# Minibinder substitutions against the flagellar export chaperone FliS

The target was FliS from *Desulfurobacterium*.

Target sequence: MVNPYLKMDVETASPIRQLVMLYEKAILCMEIAAKAVQENDVKTKINNILRAHDIVRVLNASLDMEKGGEIAKNLRSLYDFIEEALLKVNATDDVELLKRLIEIMSDLKSAWEELESRL

Starting binder: MKFTEEEKKEMRKLYRENPLAYVIGFIAATPEAAAKELAEVEEAFEPDDPVLQAYRNLAAHRPEIDRILGKATGRALRRANGEDDQ

A model of the two together, with the target as the first chain:
């Protein structure tokens, strides 16, 4: 029982839906980390910042700058900023910076969700 | 443009194994690169293949994609720079 359509369904939703799910996971990790900073739970903070950082690295690595236009350039800049900022939060416990990262990721996620709904 | 059957098989495998890279790459591509990629996918995939259907749908919505993501990435960059609501 391995036909292409059943495997495609099992592996998940549309490519844009999969992208939204990565954003959701990164945001959740950032939210957990923000709470962990406030509660002085260092292990939970580090684990969740690193998981969020890994997800953003995957998003960043998926960009093809040779084929990319203005959207790709802007996404590369944003992902670079987020990756660096996550490491800074991990070092400084700057919860306000982390909240700003959550807002940025949420804005981008909402745009992908709007696109998904129109497709 | 002609691909051998072996090339088509490898392309189908790559697209199915790397959906995020290809989706982001196509959406973020220049118009010229996106058109070229669509033509390659049309050659390599059967007409009813979900991959080809997804690419055709993305291509049909290119103006909305550019508007939605252009606005969102611009706003996000301003927020990253501390220039909220400009």
């Amino acid at each position: 029982m391995v036909n292409p359509y059943l495997k495609m369904d099992v592996e998940t939703a549309s490519p844009i839906r999969q992208l939204v799910m990565l954003y959701e996971k990164a945001i959740l990790c950032m939210e957990i980390a923000a709470k962990a900073v406030q509660e002085n739970d260092v292990k939970t903070k580090i684990n969740n910042i690193l998981r969020a950082h890994d997800i953003v690295r995957v998003l960043n690595a998926s960009l093809d700058m040779e084929k990319g236009g203005e959207i790709a350039k802007n996404l590369r800049s944003l992902y670079d900023f987020i990756e660096e900022a996550l490491l800074k939060v991990n070092a400084t416990d700057d919860v306000e910076l982390l909240k700003r990262l959550i807002e940025i990721m949420s804005d981008l996620k909402s745009a992908w969700e709007e696109l998904e709904s129109r497709l | 443009m002609k691909f051998t059957e072996e090339e088509k098989k490898e392309m189908r495998k790559l697209y199915r194994e790397n959906p995020l890279a290809y989706v982001i790459g196509f959406i973020a591509a220049t118009p010229e690169a996106a058109a070229k990629e669509l033509a390659e996918v049309e050659e390599a995939f059967e007409p009813d293949d979900p991959v080809l259907q997804a690419y055709r749908n993305l291509a049909a919505h290119r103006p909305e994609i550019d508007r939605i993501l252009g606005k969102a990435t611009g706003r996000a960059l301003r927020r990253a720079n501390g220039e909220d609501d400009q």

All structures and binding outcomes here were predicted by computation, and none was measured.

## 1. P19Y

Pro19, in binder helix 1, grazed target Pro15 and Gln18. The main point about P19Y was that it strengthened the predicted interaction, and this mutant replaced the starting binder as the incumbent. Tyr19 lay against target Met8 and Pro15. Backbone hydrogen bonds joined binder Tyr19 and Leu20 to target Leu6, and binder Arg16 to target Met8. Removing the rigid proline, which lacks a backbone NH, may have allowed this pairing.

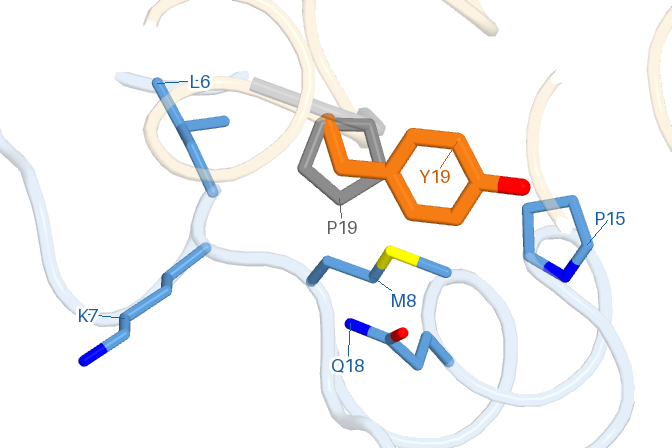
P19Y, with the old side chain gray, the new one orange, and target residues including Leu6, Met8 and Pro15 blue. The close-ups each come from a single predicted structure, whose polar contacts are dashed; a bond that most other predictions lack is treated as absent in the text.

## 2. R67Y

Arg67, in binder helix 3, sat near another positive charge, target Arg118. Built from the incumbent, R67Y was predicted to bind neither more strongly nor more weakly, and was dropped. Tyr67 found no lasting contact, and the repulsion it removed had apparently cost little.

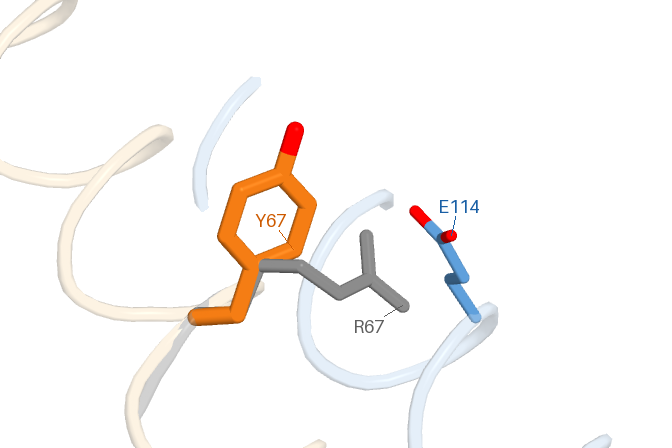
R67Y beside target Glu114.

## 3. L20Y+R67Q

Binder Leu20, in helix 1, touched target Leu6, Pro15 and Gln18, while binder Arg67 neighboured target Arg118. The change seemed to hurt predicted binding and was discarded. Tyr20 met target Leu6, Pro15 and Leu19, Gln67 made no steady contact, and the backbone bonds to target Leu6 and Met8 disappeared. The larger ring may have displaced that segment, although neither substitution was tested alone.

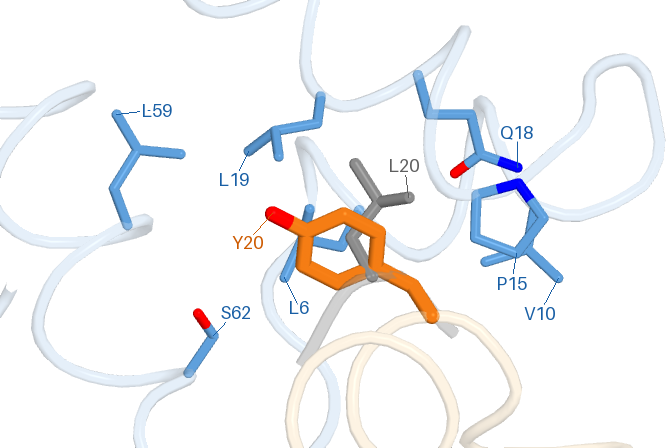
L20Y among target Leu6, Pro15, Gln18 and Leu19.

## 4. A72N+A80V

In binder helix 3, Ala72 brushed target Leu108 and Ala111, and Ala80 rested on target Phe81. Versus the incumbent, the mutant was modelled as an equally good binder and was not kept. Asn72 touched target Ala111 and hydrogen-bonded to the target backbone at Asp107. Val80 added target Ile104 as binder Arg79 lost it, perhaps an even trade.

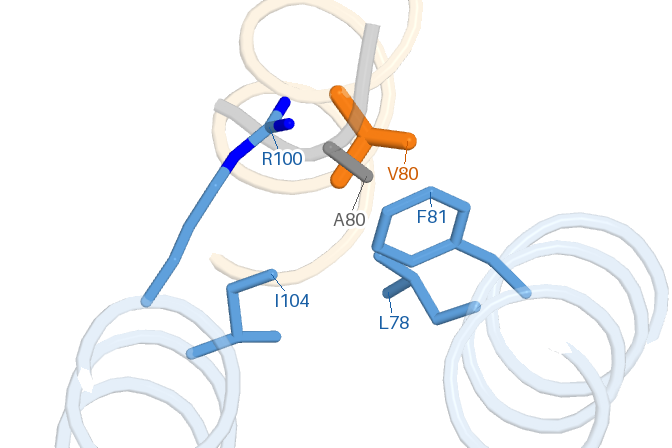
A80V near target Phe81 and Ile104.

## 5. A80Y

Binder Ala80 offered only a methyl group to target Phe81. The computed verdict on A80Y was a probable wash, so alanine stayed. Tyr80 merely skimmed target Phe81, Arg100 and Ile104, suggesting that the ring found no pocket to fill.

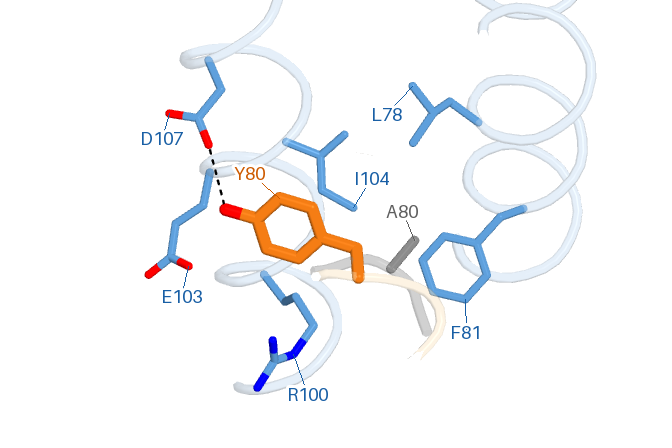
A80Y near target Phe81, Arg100 and Ile104.

## 6. A28L+R79Y

Binder Ala28, at the end of helix 1, touched target Ile71 and Ala72 and shared a backbone hydrogen bond with target Gly69. Binder Arg79, in helix 3, touched target Ile104 and formed a salt bridge with target Asp107. The key result was a stronger predicted interaction, and A28L+R79Y became the incumbent.

Leu28 kept the backbone bond and nestled against target Ile71, Leu75 and Trp112. Tyr79 lay along target Arg100, Glu103 and Ile104, hydrogen-bonding to the glutamate. Greater burial of nonpolar surface at either site could explain the gain, which came despite binder Arg16 and Tyr19 losing their backbone bonds to the target.

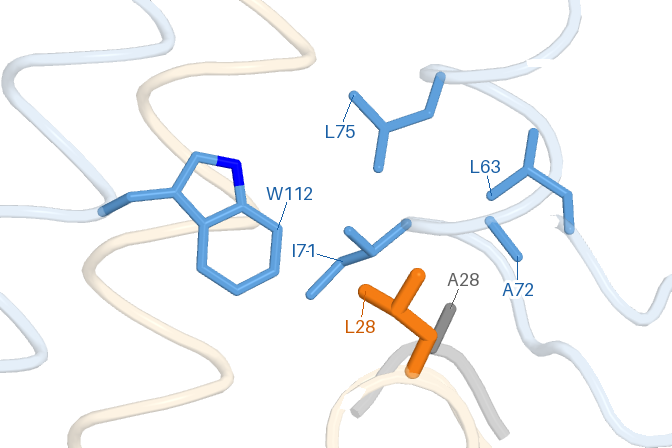
A28L among target Ile71, Leu75 and Trp112.

## 7. L28W+T30S

Binder Leu28 contacted target Ile71, Leu75 and Trp112, and Thr30, in the following binder loop, paired backbones with target Lys67. Made from the incumbent, this mutant was predicted to be the weaker binder and was dropped. Ser30 preserved the pairing, while Trp28 additionally reached target Ser62, Leu63 and Ala72. The contacts did not explain the loss, though the indole may have crowded the site.

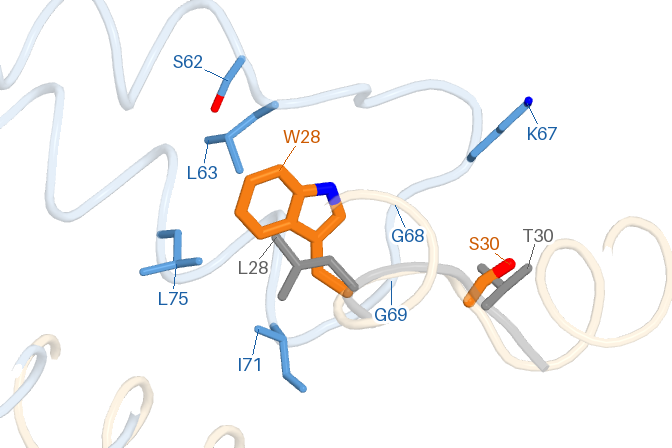
L28W+T30S with target Ser62, Leu63, Lys67 and Ile71.

## 8. L69Y

Leu69, in binder helix 3, sat among target Ile71, Ala111, Trp112 and Leu115. L69Y appeared to hurt predicted binding severely and was rejected. No reliable bound arrangement emerged, so new contacts could not be read. A bulky ring with a hydroxyl probably suited this nonpolar pocket poorly.

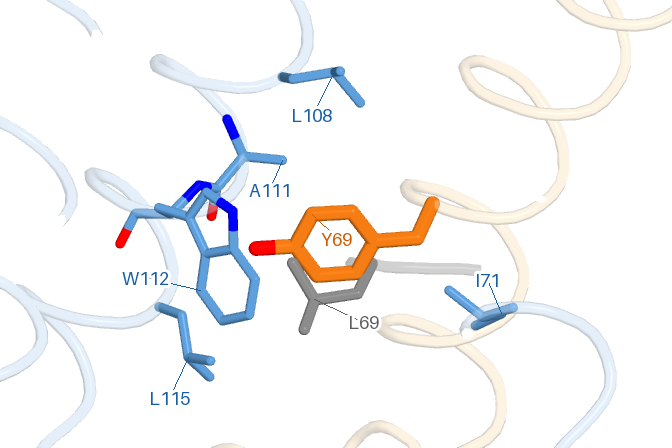
L69Y with target Ile71, Ala111, Trp112 and Leu115.

## 9. L20M+Y79R

Binder Leu20 touched target Leu6, Pro15 and Gln18, and binder Tyr79 covered target Arg100, Glu103 and Ile104. Against the incumbent, the mutant was expected to bind about equally well and was not adopted. Met20 added target Leu19, and Arg79 recovered its salt bridge to target Asp107. This hinted that Leu28 drove the gain in mutant 6, unless methionine was masking a loss here.

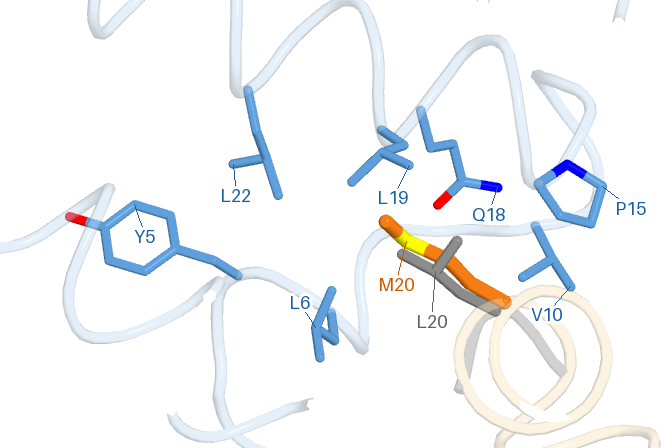
L20M among target Leu6, Pro15, Gln18 and Leu19.

## 10. L69F

Binder Leu69 occupied the pocket lined by target Ile71, Ala111, Trp112 and Leu115. The prediction for L69F was a large impairment, so leucine stayed. Phe69 kept all those partners except Leu115, and binder Tyr79 lost its hydrogen bond to target Glu103. Since phenylalanine has no hydroxyl, ring size or shape was the likelier problem for both aromatics.

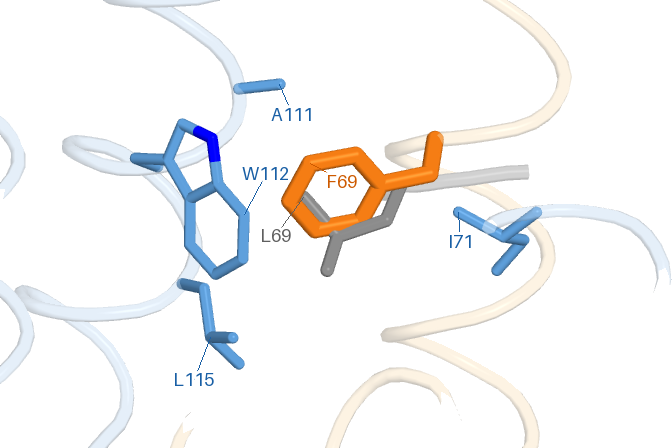
L69F among target Ile71, Ala111, Trp112 and Leu115.

## 11. A76L

Ala76, in binder helix 3, touched target Leu78. The upshot of A76L was an essentially unchanged predicted interaction, and the incumbent stood. Leu76 also reached target Ile104, Asp107 and Leu108, and binder Arg75 formed a salt bridge with that aspartate. There was apparently room, but why the extra contacts brought no benefit was unclear.

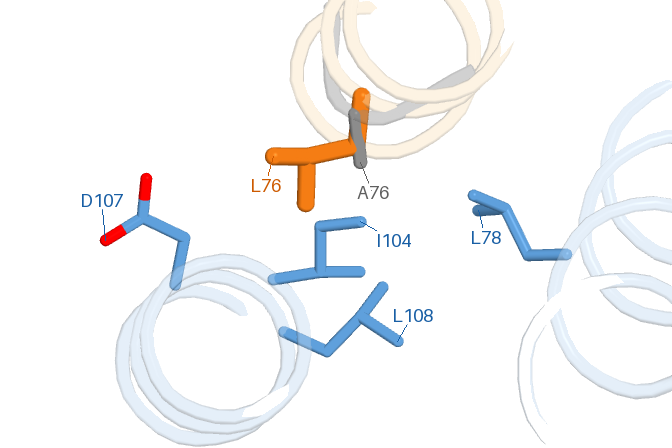
A76L with target Leu78, Ile104, Asp107 and Leu108.

## 12. G74D

Gly74, in binder helix 3, scarcely reached target Asn74. Derived from the incumbent, G74D was modelled as neither stronger nor weaker and was set aside. Binder Asp74 hydrogen-bonded to the asparagine, perhaps only repaying the cost of displacing water from both groups.

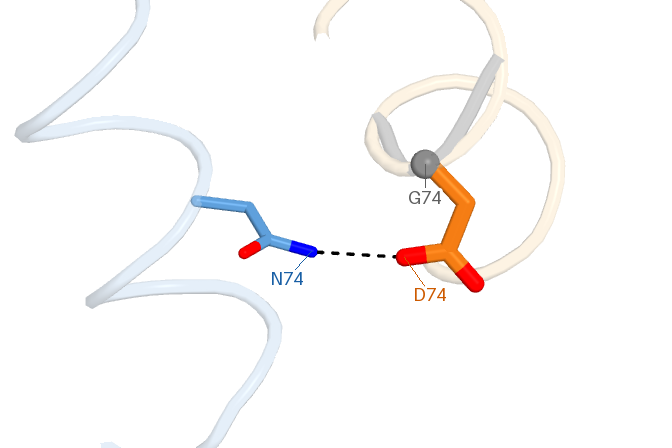
G74D beside target Asn74.

## 13. F3K

Phe3, in the binder's N-terminal loop, had no stable target contact. F3K seemed to do nothing for predicted binding and was not retained. Lys3 found no partner either, consistent with a position outside the interface.

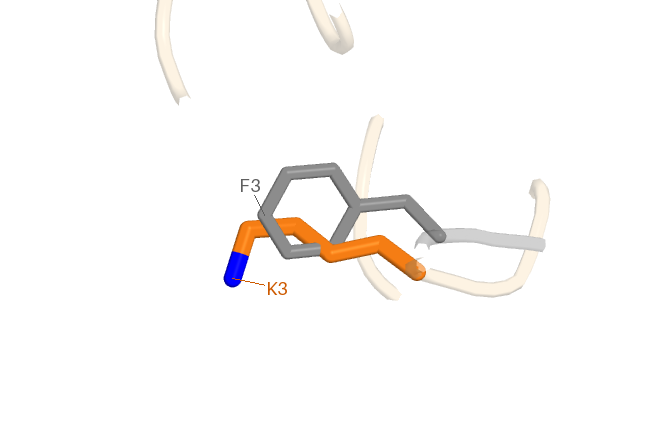
F3K, with no target residue close enough to draw.

## 14. R67E+A80K

Binder Arg67 lay near target Arg118, and binder Ala80 touched target Phe81. Compared with the incumbent, the mutant was predicted to be about as good and was dropped. Lys80 kept the Phe81 contact, presumably through its aliphatic stem. Glu67 formed no steady salt bridge, which may be why reversing the charge brought no evident reward.

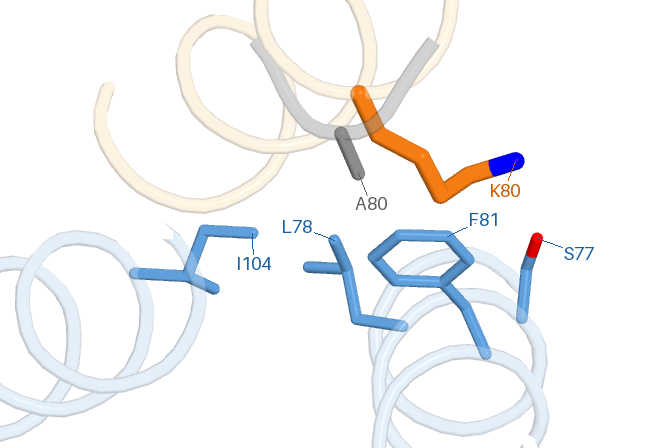
A80K near target Ser77, Leu78, Phe81 and Ile104.

## 15. I27V+D66A

Ile27, in binder helix 1, bridged target Ile16 and Trp112, while Asp66, in binder helix 3, grazed target Ile71. The computed call was a probable impairment, and the mutant was discarded. Ala66 still grazed Ile71, but Val27 lost Ile16. Binder Leu28 also lost target Trp112, and binder Leu69 lost target Leu115. Shortening the isoleucine plausibly loosened the hydrophobic core, although D66A could have contributed.

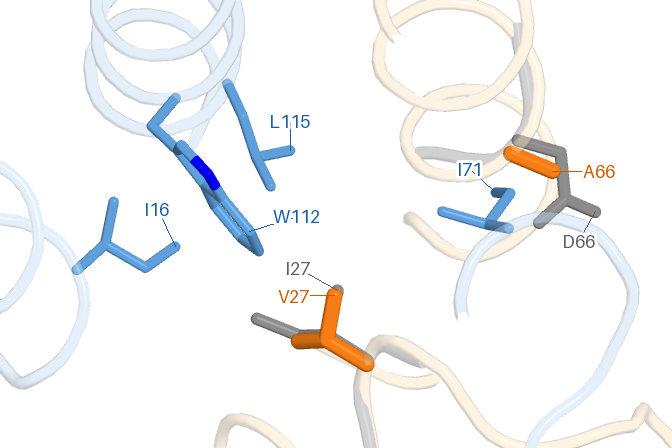
I27V+D66A with target Ile16, Ile71, Trp112 and Leu115.

## 16. L20I+L69E

Binder Leu20 contacted target Leu6, Pro15 and Gln18, and binder Leu69 filled the pocket beside target Trp112. What stood out was a far weaker predicted interaction, and the mutant was rejected. Ile20 gained a backbone bond to target Leu6 but lost Pro15. Glu69 held target Ile71 and Trp112 but lost Ala111 and Leu115. A carboxylate among nonpolar residues was the likeliest cause, though it was not tested alone.

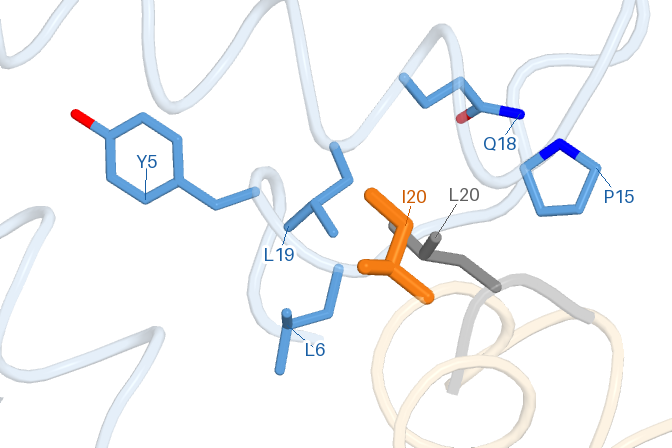
L20I near target Leu6, Pro15 and Gln18.

## 17. Y79I

Binder Tyr79 lay on target Arg100, Glu103 and Ile104, hydrogen-bonded to the glutamate. Built on the incumbent, Y79I was predicted to bind with similar strength and was not kept. Ile79 retained those neighbours and traded the bond for a backbone-mediated one to target Arg100, suggesting that the ring was dispensable.

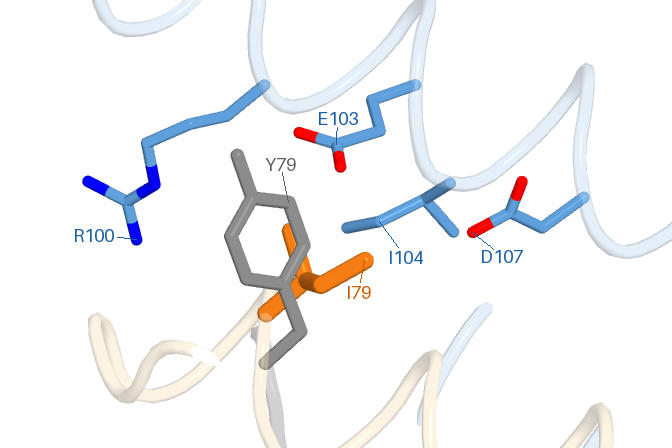
Y79I with target Arg100, Glu103, Ile104 and Asp107.

## The best design

Mutant 6, carrying P19Y+A28L+R79Y, was the best overall and was predicted to bind far better than the starting design.

Final binder: MKFTEEEKKEMRKLYRENYLAYVIGFILATPEAAAKELAEVEEAFEPDDPVLQAYRNLAAHRPEIDRILGKATGRALRYANGEDDQ

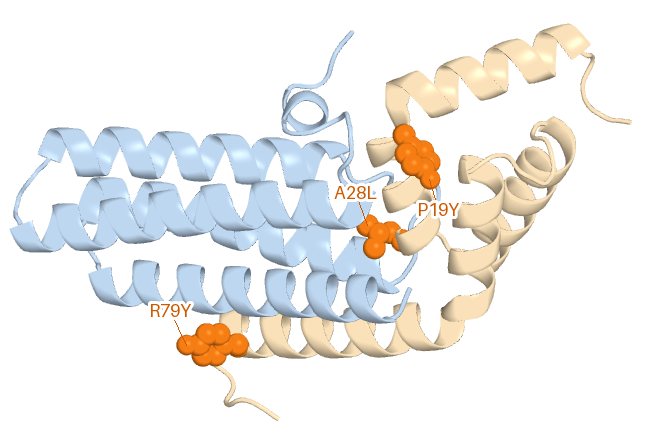
The final complex, with the target pale blue, the binder pale orange, and the P19Y+A28L+R79Y side chains as orange spheres.

## What FliS wanted from a binder

The predictions favored a closely fitted aliphatic core of binder Ile27, Leu28 and Leu69 around target Trp112 and its nonpolar neighbours. Position 69 looked the most demanding, as every mutant with an aromatic or acidic residue there fared far worse. Valine at binder position 27, tryptophan at 28 and tyrosine at 20 also looked best avoided, although each was seen only in a double mutant.

Near target Pro15, the models preferred tyrosine to proline at binder position 19 and accepted leucine or methionine at 20. Backbone bonds from binder residues 28 and 30 to target Gly69 and Lys67 were present in both the starting and final designs. Binder position 79 accommodated tyrosine, isoleucine or arginine, each reaching target Ile104. Binder positions 67, 72, 74, 76 and 80 tolerated change, but added bulk, hydrogen bonds or altered charge there brought no predicted gain.